User: The target is propionate CoA-transferase from Desulfobotulus, possibly a single domain of it, and the binder is a nanobody. Where do they meet?

Target sequence: MTNPAEEKKLEKRFSYDPEKNRFYVNFENYSIDSERDIHRIEFLVAEQLSHLDKRVDAIVNYENFNIKQDLMQNYTNMVNRLMEHFYAGVTRYTTSASLREELGKSLQQQQVKPNFYSSNEDAERALQP

Starting nanobody: QVQLQESGGGLVQAGGSLRLSCTTSGFTFSLLAVSWFRQAPGEEREFVGAILLNYGLTDYADSVKGRFTISRDNAKNTFYLQMNSLKTEDTAVYYCAAGSPGLGRGPRSGNYQYWGQGTQVTVSS

This is the structural model for those sequences.
Amino acid sequence: MTNPAEEKKLEKRFSYDPEKNRFYVNFENYSIDSERDIHRIEFLVAEQLSHLDKRVDAIVNYENFNIKQDLMQNYTNMVNRLMEHFYAGVTRYTTSASLREELGKSLQQQQVKPNFYSSNEDAERALQP
Amino acid sequence: QVQLQESGGGLVQAGGSLRLSCTTSGFTFSLLAVSWFRQAPGEEREFVGAILLNYGLTDYADSVKGRFTISRDNAKNTFYLQMNSLKTEDTAVYYCAAGSPGLGRGPRSGNYQYWGQGTQVTVSS
Repeated sequence: MTNPAEEKKLEKRFSYDPEKNRFYVNFENYSIDSERDIHRIEFLVAEQLSHLDKRVDAIVNYENFNIKQDLMQNYTNMVNRLMEHFYAGVTRYTTSASLREELGKSLQQQQVKPNFYSSNEDAERALQP
Repeated sequence: QVQLQESGGGLVQAGGSLRLSCTTSGFTFSLLAVSWFRQAPGEEREFVGAILLNYGLTDYADSVKGRFTISRDNAKNTFYLQMNSLKTEDTAVYYCAAGSPGLGRGPRSGNYQYWGQGTQVTVSS
């Protein structure tokens, strides 16, 4: 039986602010260990954003984020699908320079600009007009 | 009046199969999602699975993944829940629910505008 507490924890990692038209993804201390994790993320994001008739700006918190190397391409493929359907702009942040490099390369291979920053403040500022 | 109507519930032996139907009627707008939930006596209502109609993605609770499948028949305005390899713990009242445009939480939260009346599924050992 799937752990219902972990399912509810994942839903709480996503929030939308209609005043800013901003979608927040909180992957702080989160690990992607399987294709099931990727599928569940895609479904939850798509479900929440399908009710909007416009694209949103997104900010993704990757602090202490882990992903198995053999899942990296599947993950960034999924990110590209979400960007094609739902995102107008996206910024990302983590203090880990190595994660910014690794994930940034995978995103670029999917023709997605990394837009990675070292702090939330910089990521927020980069989305403000 | 907008209606969701479930059918196909009943008594089945463990290991057996059953197909539930959810017929939609009275909608003047496109549905964005259709979901199945279930509730056993004394338990909270639990997510079973969902389909996002415009995005084309399905998702299932881990307890039923690989055994249950959601499908649709647009000609009949009907959504199906195919339940295979049934277990006694699958015994519950099964509900379909549907969502329309607007801000909401994901299908696992049960925050849908429209619900059916439910159909009983009983799995005997």

Advisor: The site is mostly helical, centred on the target's His39, Glu42, Phe43, Ala46 and Glu47. The nanobody covers this stretch with CDR2, while CDR1 lies by target Ser50 and His51 and CDR3 reaches toward target Glu7. Numbering runs sequentially along each chain, without an antibody scheme. All structures and binding outcomes here are computed, not measured.

User: What does Ala50→Trp in the nanobody do?

Advisor: Predicted affinity falls. Ala50, in CDR2, only grazes target Phe43, and with tryptophan there is no reliable model of the complex. There is probably too little room for so large a ring. The starting design remains the baseline, meaning the best design so far, on which each step builds.

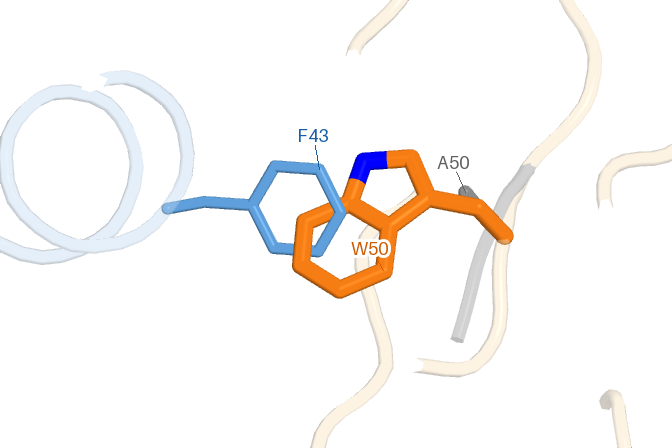
Ala50→Trp overlaid on the earlier pose beside target Phe43, with the old side chain gray, the new one orange and the target blue. Throughout, dashed lines are the polar contacts of just the one model drawn; the discussion ignores those that don't recur across predictions.

User: And Leu52→Trp/Pro101→Gly?

Advisor: Predicted affinity falls sharply. Leu52 in CDR2 rests against target Phe43, Ala46 and Glu47, whereas Pro101 in CDR3 has no lasting contact. The variant cannot be placed with confidence. Crowding at 52 is plausible, though glycine may also loosen CDR3.

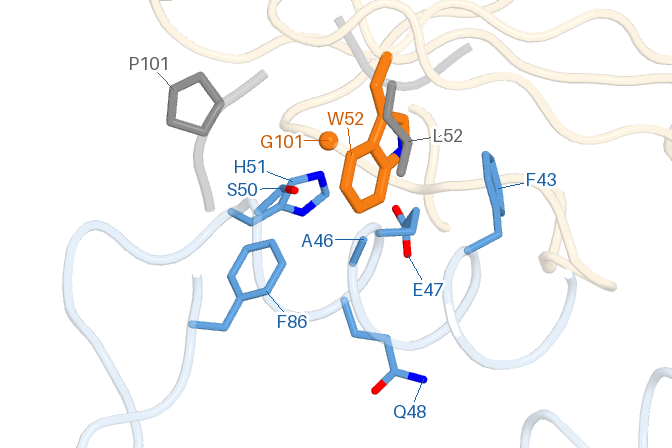
Leu52→Trp/Pro101→Gly overlaid on the earlier pose, with target residues including Phe43, Ala46 and Glu47.

User: How does Tyr55→Met fare?

Advisor: It brings a large fall in predicted affinity. This CDR2 tyrosine hydrogen-bonds to target Glu42 and nestles among Glu42, Ala46, His85 and Phe86. Methionine has neither the flat ring nor the hydroxyl, which may be why no convincing complex emerges.

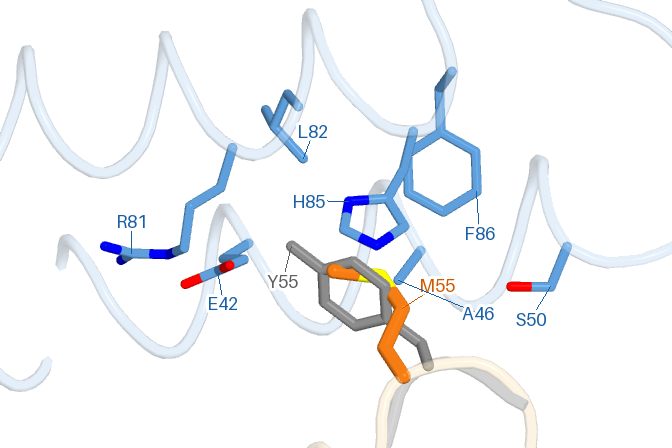
Tyr55→Met among target Glu42, Ala46, His85 and Phe86.

User: What about Tyr55→Trp/Pro107→Tyr?

Advisor: Predicted affinity falls steeply, and the binding mode becomes uncertain. Tryptophan is aromatic but cannot reproduce the hydroxyl's bond to target Glu42. In CDR3, tyrosine replaces a rigid proline that leans on target Phe43. Either edit could be responsible.

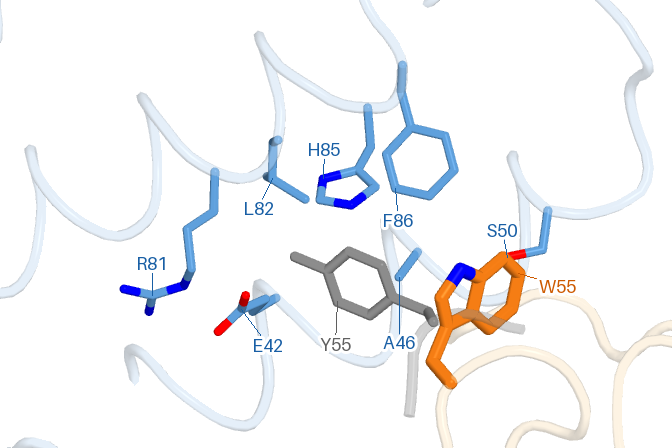
Tyr55→Trp overlaid on the earlier pose near target Glu42, His85 and Phe86.

User: What happens with Ala33→Ile/Arg105→Phe?

Advisor: Predicted affinity rises, and both edits enter the baseline. Ala33 in CDR1 has no stable contact, while isoleucine just reaches target Phe43 and Glu47. In CDR3, Arg105 brushes target Glu47, and phenylalanine brushes Glu11 instead. Such faint contacts do not explain the gain or show which edit supplies it.

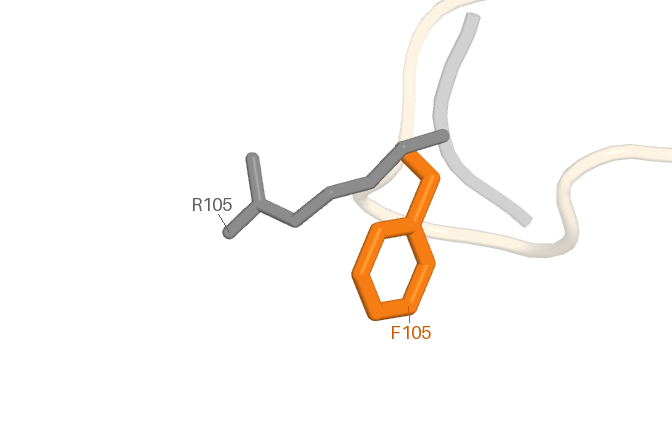
Arg105→Phe, with the old binder overlaid on the new pose and no target residue near enough to draw.

User: And Tyr55→Phe/Thr58→Gln?

Advisor: Predicted affinity falls a long way, with no dependable placement. Phenylalanine keeps the ring but lacks the hydroxyl that bonds to target Glu42. Thr58 in CDR2 bonds to target His39 through its backbone, which glutamine could in principle also do. That makes the missing hydroxyl the likelier cause, though this step does not isolate it.

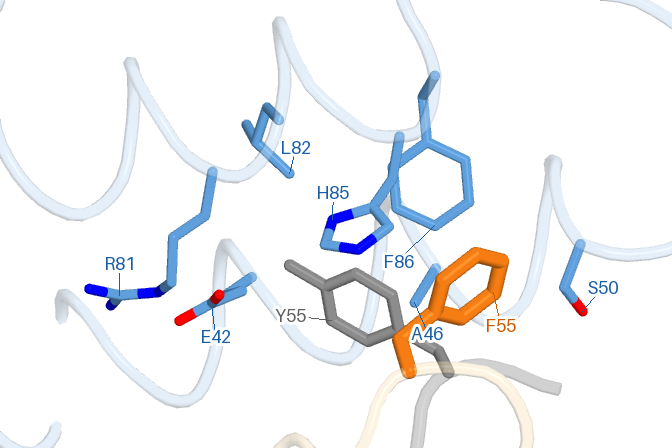
Tyr55→Phe with target Glu42, Ala46, His85 and Phe86.

User: What does Leu32→Tyr do?

Advisor: Predicted affinity holds about level, so the baseline keeps leucine. Both side chains lie against target Ser50 and His51 from CDR1. Tyrosine adds a hydrogen bond to the backbone of His51, without evident benefit.

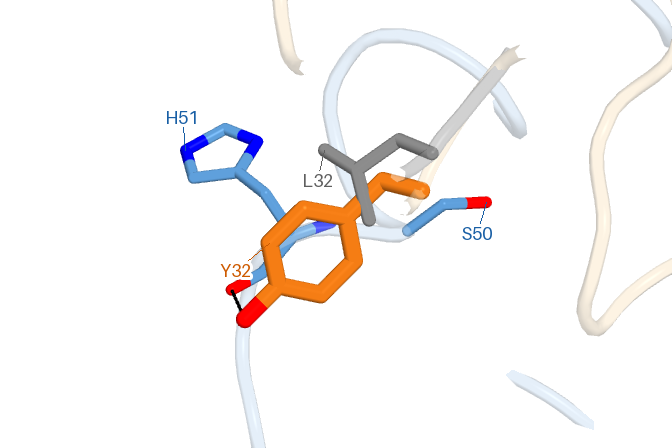
Leu32→Tyr beside target Ser50 and His51.

User: How about Leu52→Asp?

Advisor: There is a steep fall in predicted affinity. Leucine's packing against target Phe43, Ala46 and Glu47 gives way to an uncertain arrangement. Burying a carboxylate on this largely nonpolar patch is probably costly, especially beside the target's negative Glu47.

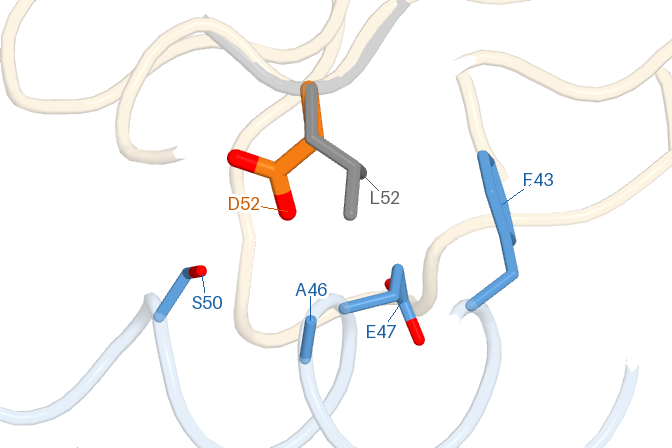
Leu52→Asp overlaid on the earlier pose by target Phe43, Ala46 and Glu47.

User: And Leu52→Ile/Ser100→Gly?

Advisor: Predicted affinity rises, making this the new baseline. Ile52 keeps leucine's target partners, Phe43, Ala46 and Glu47, while Gly100 in CDR3 gives up serine's light touch on target His51. Elsewhere, binder Ile33 and Phe105 settle against target Glu47, and binder Asn54 bonds to the backbone of target Ser50. Binder Leu32 leaves target Ser50, and Pro107 leaves target Phe43. The loops seem to reseat, through either edit or both.

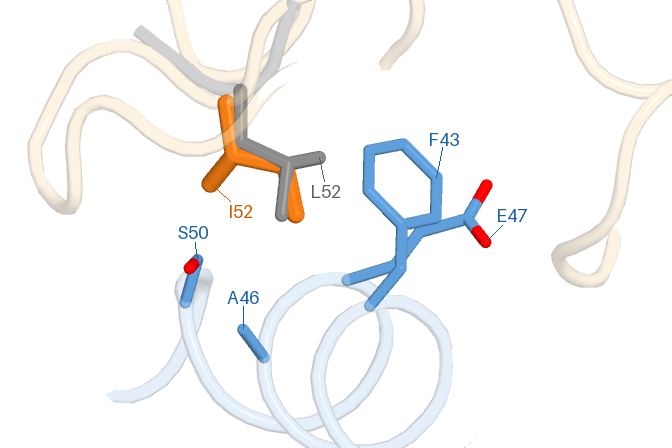
Leu52→Ile against target Phe43, Ala46, Glu47 and Ser50.

User: What comes of Ile52→Phe?

Advisor: Predicted affinity falls heavily, and no trustworthy complex is found. Phenylalanine is hydrophobic too, but its ring probably overfills the space that isoleucine occupies against target Phe43, Ala46 and Glu47.

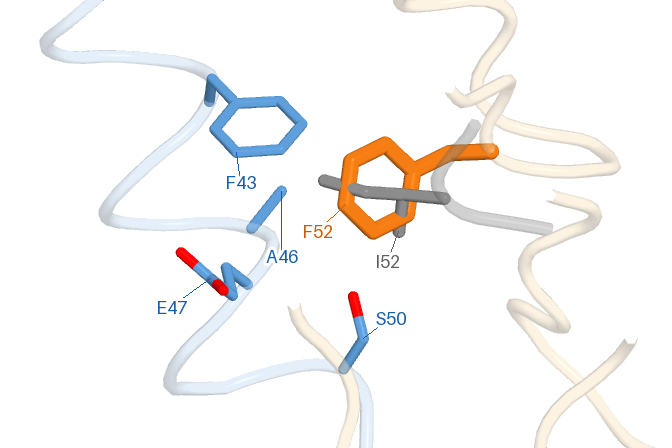
Ile52→Phe with target Phe43, Ala46, Glu47 and Ser50.

User: And Ile52→Asn/Pro107→Arg?

Advisor: The pair causes a large fall in predicted affinity and leaves the pose unresolved. Asparagine puts a polar amide where isoleucine covers target Phe43 and Ala46. Arginine replaces a proline that now rests on target Glu7. The result fits a need for aliphatic packing at 52, although losing proline may contribute.

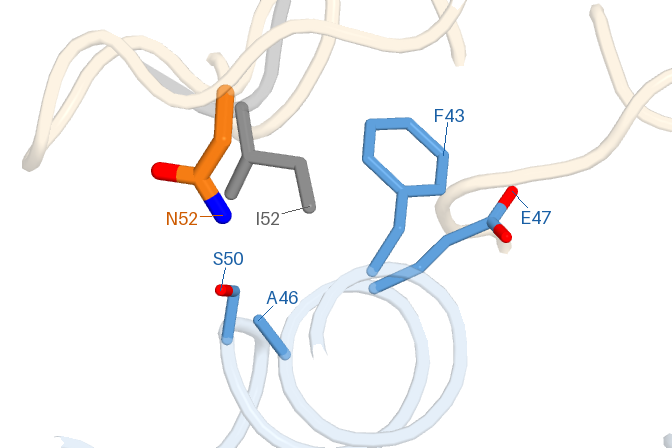
Ile52→Asn overlaid on the earlier pose near target Phe43, Ala46 and Glu47.

User: What does Leu32→Tyr do on the present baseline?

Advisor: Here predicted affinity rises, and Tyr32 is carried forward. Leucine now contacts only target His51, while tyrosine spans both Ser50 and His51, although binder Asn54 loses its bond to target Ser50. In the earlier comparison leucine already reaches both, so tyrosine may help only when there is a gap to fill. The same edit can have a different value in a different background.

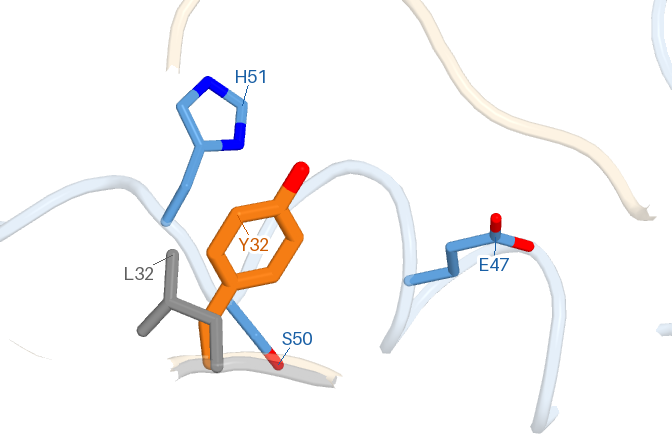
Leu32→Tyr near target Glu47, Ser50 and His51.

User: How does Phe105→Thr/Pro107→Ser fare?

Advisor: Predicted affinity falls. Phe105 lies across target Glu47 and Gln48, whereas threonine meets target Glu7 and hydrogen-bonds to Glu11. Ser107 keeps only a trace of proline's contact with target Glu7, and binder Ile33 comes off target Glu47. The new hydrogen bonds apparently do not repay the lost packing.

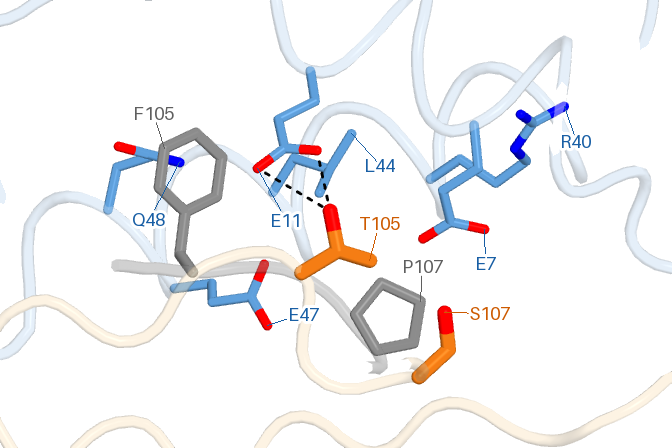
Phe105→Thr/Pro107→Ser with target Glu7, Glu11, Glu47 and Gln48.

User: What about Phe105→Trp?

Advisor: This single edit makes predicted affinity fall. Tryptophan keeps target Gln48 and reaches Glu11 and Phe14, but leaves Glu47. Binder Pro107 gains target Phe43 and Glu47, yet Ile33 loses target Glu47, Asp62 loses target Met1, and Arg108 approaches the like-charged target Arg36. The larger ring seems to shift the wider interface unfavorably.

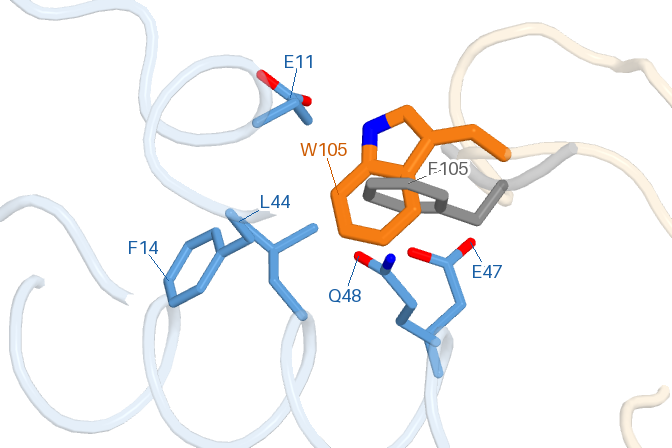
Phe105→Trp among target Glu11, Phe14, Glu47 and Gln48.

User: And Phe105→Tyr/Gly106→Ala?

Advisor: Predicted affinity falls again. Tyrosine trades target Glu47 and Gln48 for Glu11 and Leu44. Ala106 preserves glycine's backbone hydrogen bond to target Glu47 and adds packing there. Binder Asn54 regains its bond to target Ser50, but Asp62 parts from target Met1, and Arg108 loses a salt bridge with target Glu11. The relocated ring may be the cost, though the two edits cannot be separated.

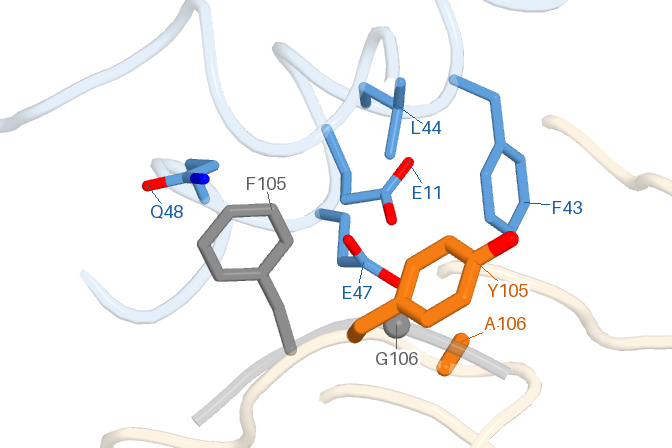
Phe105→Tyr/Gly106→Ala with target Glu11, Leu44, Glu47 and Gln48.

User: What happens with Phe105→Thr/Gly106→Ala?

Advisor: The result is a fall in predicted affinity. Threonine only skims target Gln48, and Ala106 swaps the backbone bond to target Glu47 for a glancing contact with Glu11. Binder Pro107 moves onto target Glu47, which appears too little to replace the ring and the bond.

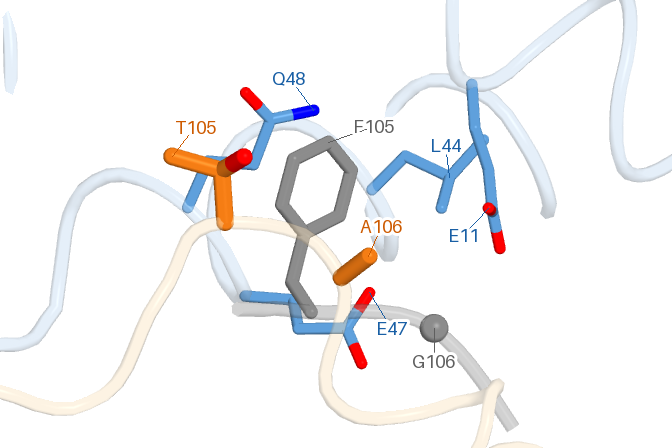
Phe105→Thr/Gly106→Ala near target Glu11, Leu44, Glu47 and Gln48.

User: How about Thr58→Ser/Gly106→Asp?

Advisor: Predicted affinity falls. Ser58 retains the backbone bond to target His39, so suspicion rests more on Asp106. It forms a salt bridge with target Arg40, but loses the bond to target Glu47 and sits near the negative Glu11. Binder Leu103 and Pro107 gain packing, while Ile33 and Asp62 lose target Glu47 and Met1, respectively.

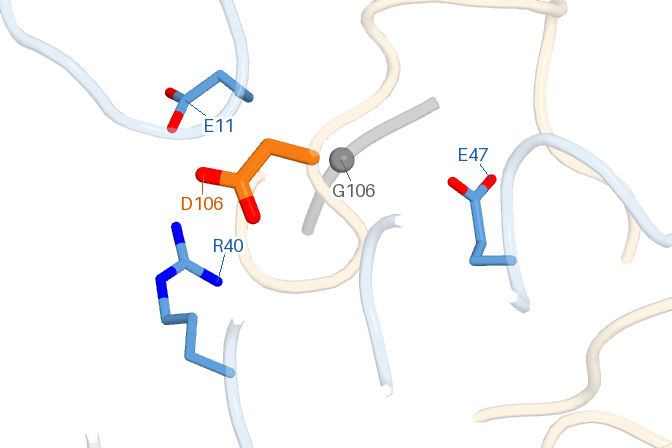
Gly106→Asp with target Glu11, Arg40 and Glu47.

User: And Phe105→Asp/Gly106→Ala?

Advisor: Predicted affinity falls, leaving the baseline unchanged. Neither new residue holds a steady contact, so the ring's packing on target Glu47 and Gln48 and the backbone bond to Glu47 both disappear, although binder Pro107 picks up that glutamate. Aspartate is probably a poor match for this acidic surface.

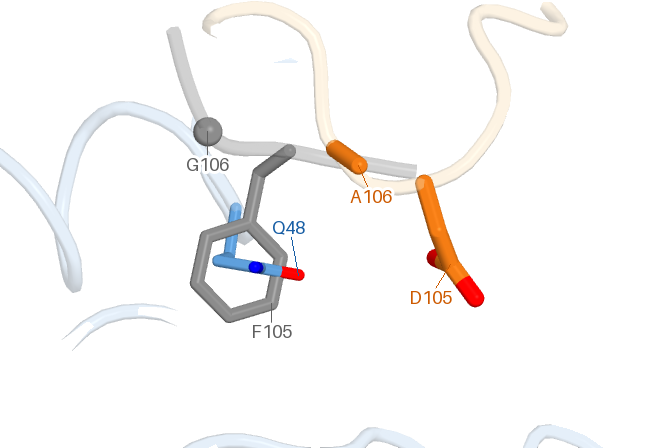
Phe105→Asp/Gly106→Ala near target Gln48, with the old binder overlaid on the new pose.

User: Which variant ranks highest overall?

Advisor: The one carrying Leu32→Tyr/Ala33→Ile/Leu52→Ile/Ser100→Gly/Arg105→Phe. Its predicted affinity is far above that of the start, and its interface is modelled with confidence.

Its sequence: QVQLQESGGGLVQAGGSLRLSCTTSGFTFSLYIVSWFRQAPGEEREFVGAIILNYGLTDYADSVKGRFTISRDNAKNTFYLQMNSLKTEDTAVYYCAAGGPGLGFGPRSGNYQYWGQGTQVTVSS

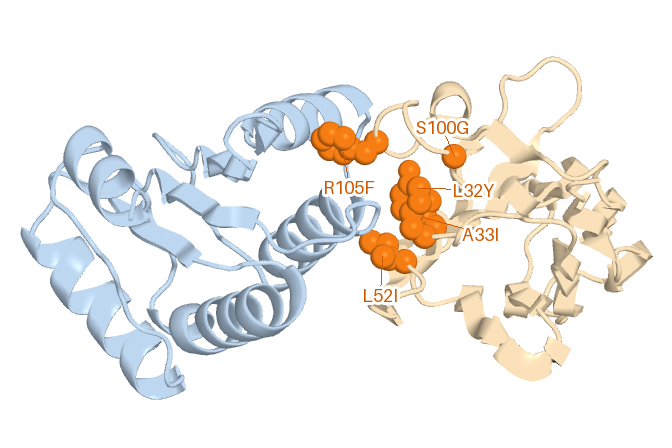
The whole final complex, with the target pale blue, the binder pale orange and side chains that differ from the start as orange spheres.

User: What does this target want from a binder?

Advisor: The predictions favor a closely fitted CDR2. Binder position 52 suits a medium aliphatic side chain against target Phe43, Ala46 and Glu47, with isoleucine in the best design. Position 55 suits tyrosine, its ring against target His85 and Phe86 and its hydroxyl bonded to Glu42. Nearby, binder Leu57 covers target His39, Glu42 and Phe43, the backbone of Thr58 bonds to target His39, and Asp59 and framework Asp62 form salt bridges with target Arg36.

Around that core, they favor binder Tyr32 spanning target Ser50 and His51, and a cluster on target Glu47 made of binder Ile33, Phe105 and the backbone of Gly106. Phenylalanine outranks tryptophan at 105, while the cases for Ile33, Gly100, Gly106 and Pro107 rest on paired edits.

They disfavor tryptophan at binder position 50, aromatic or polar residues at 52, replacing Tyr55, and acidic residues at 105 or 106. An added hydrogen bond or salt bridge is not expected to help if it comes at the price of the contacts around target Glu47.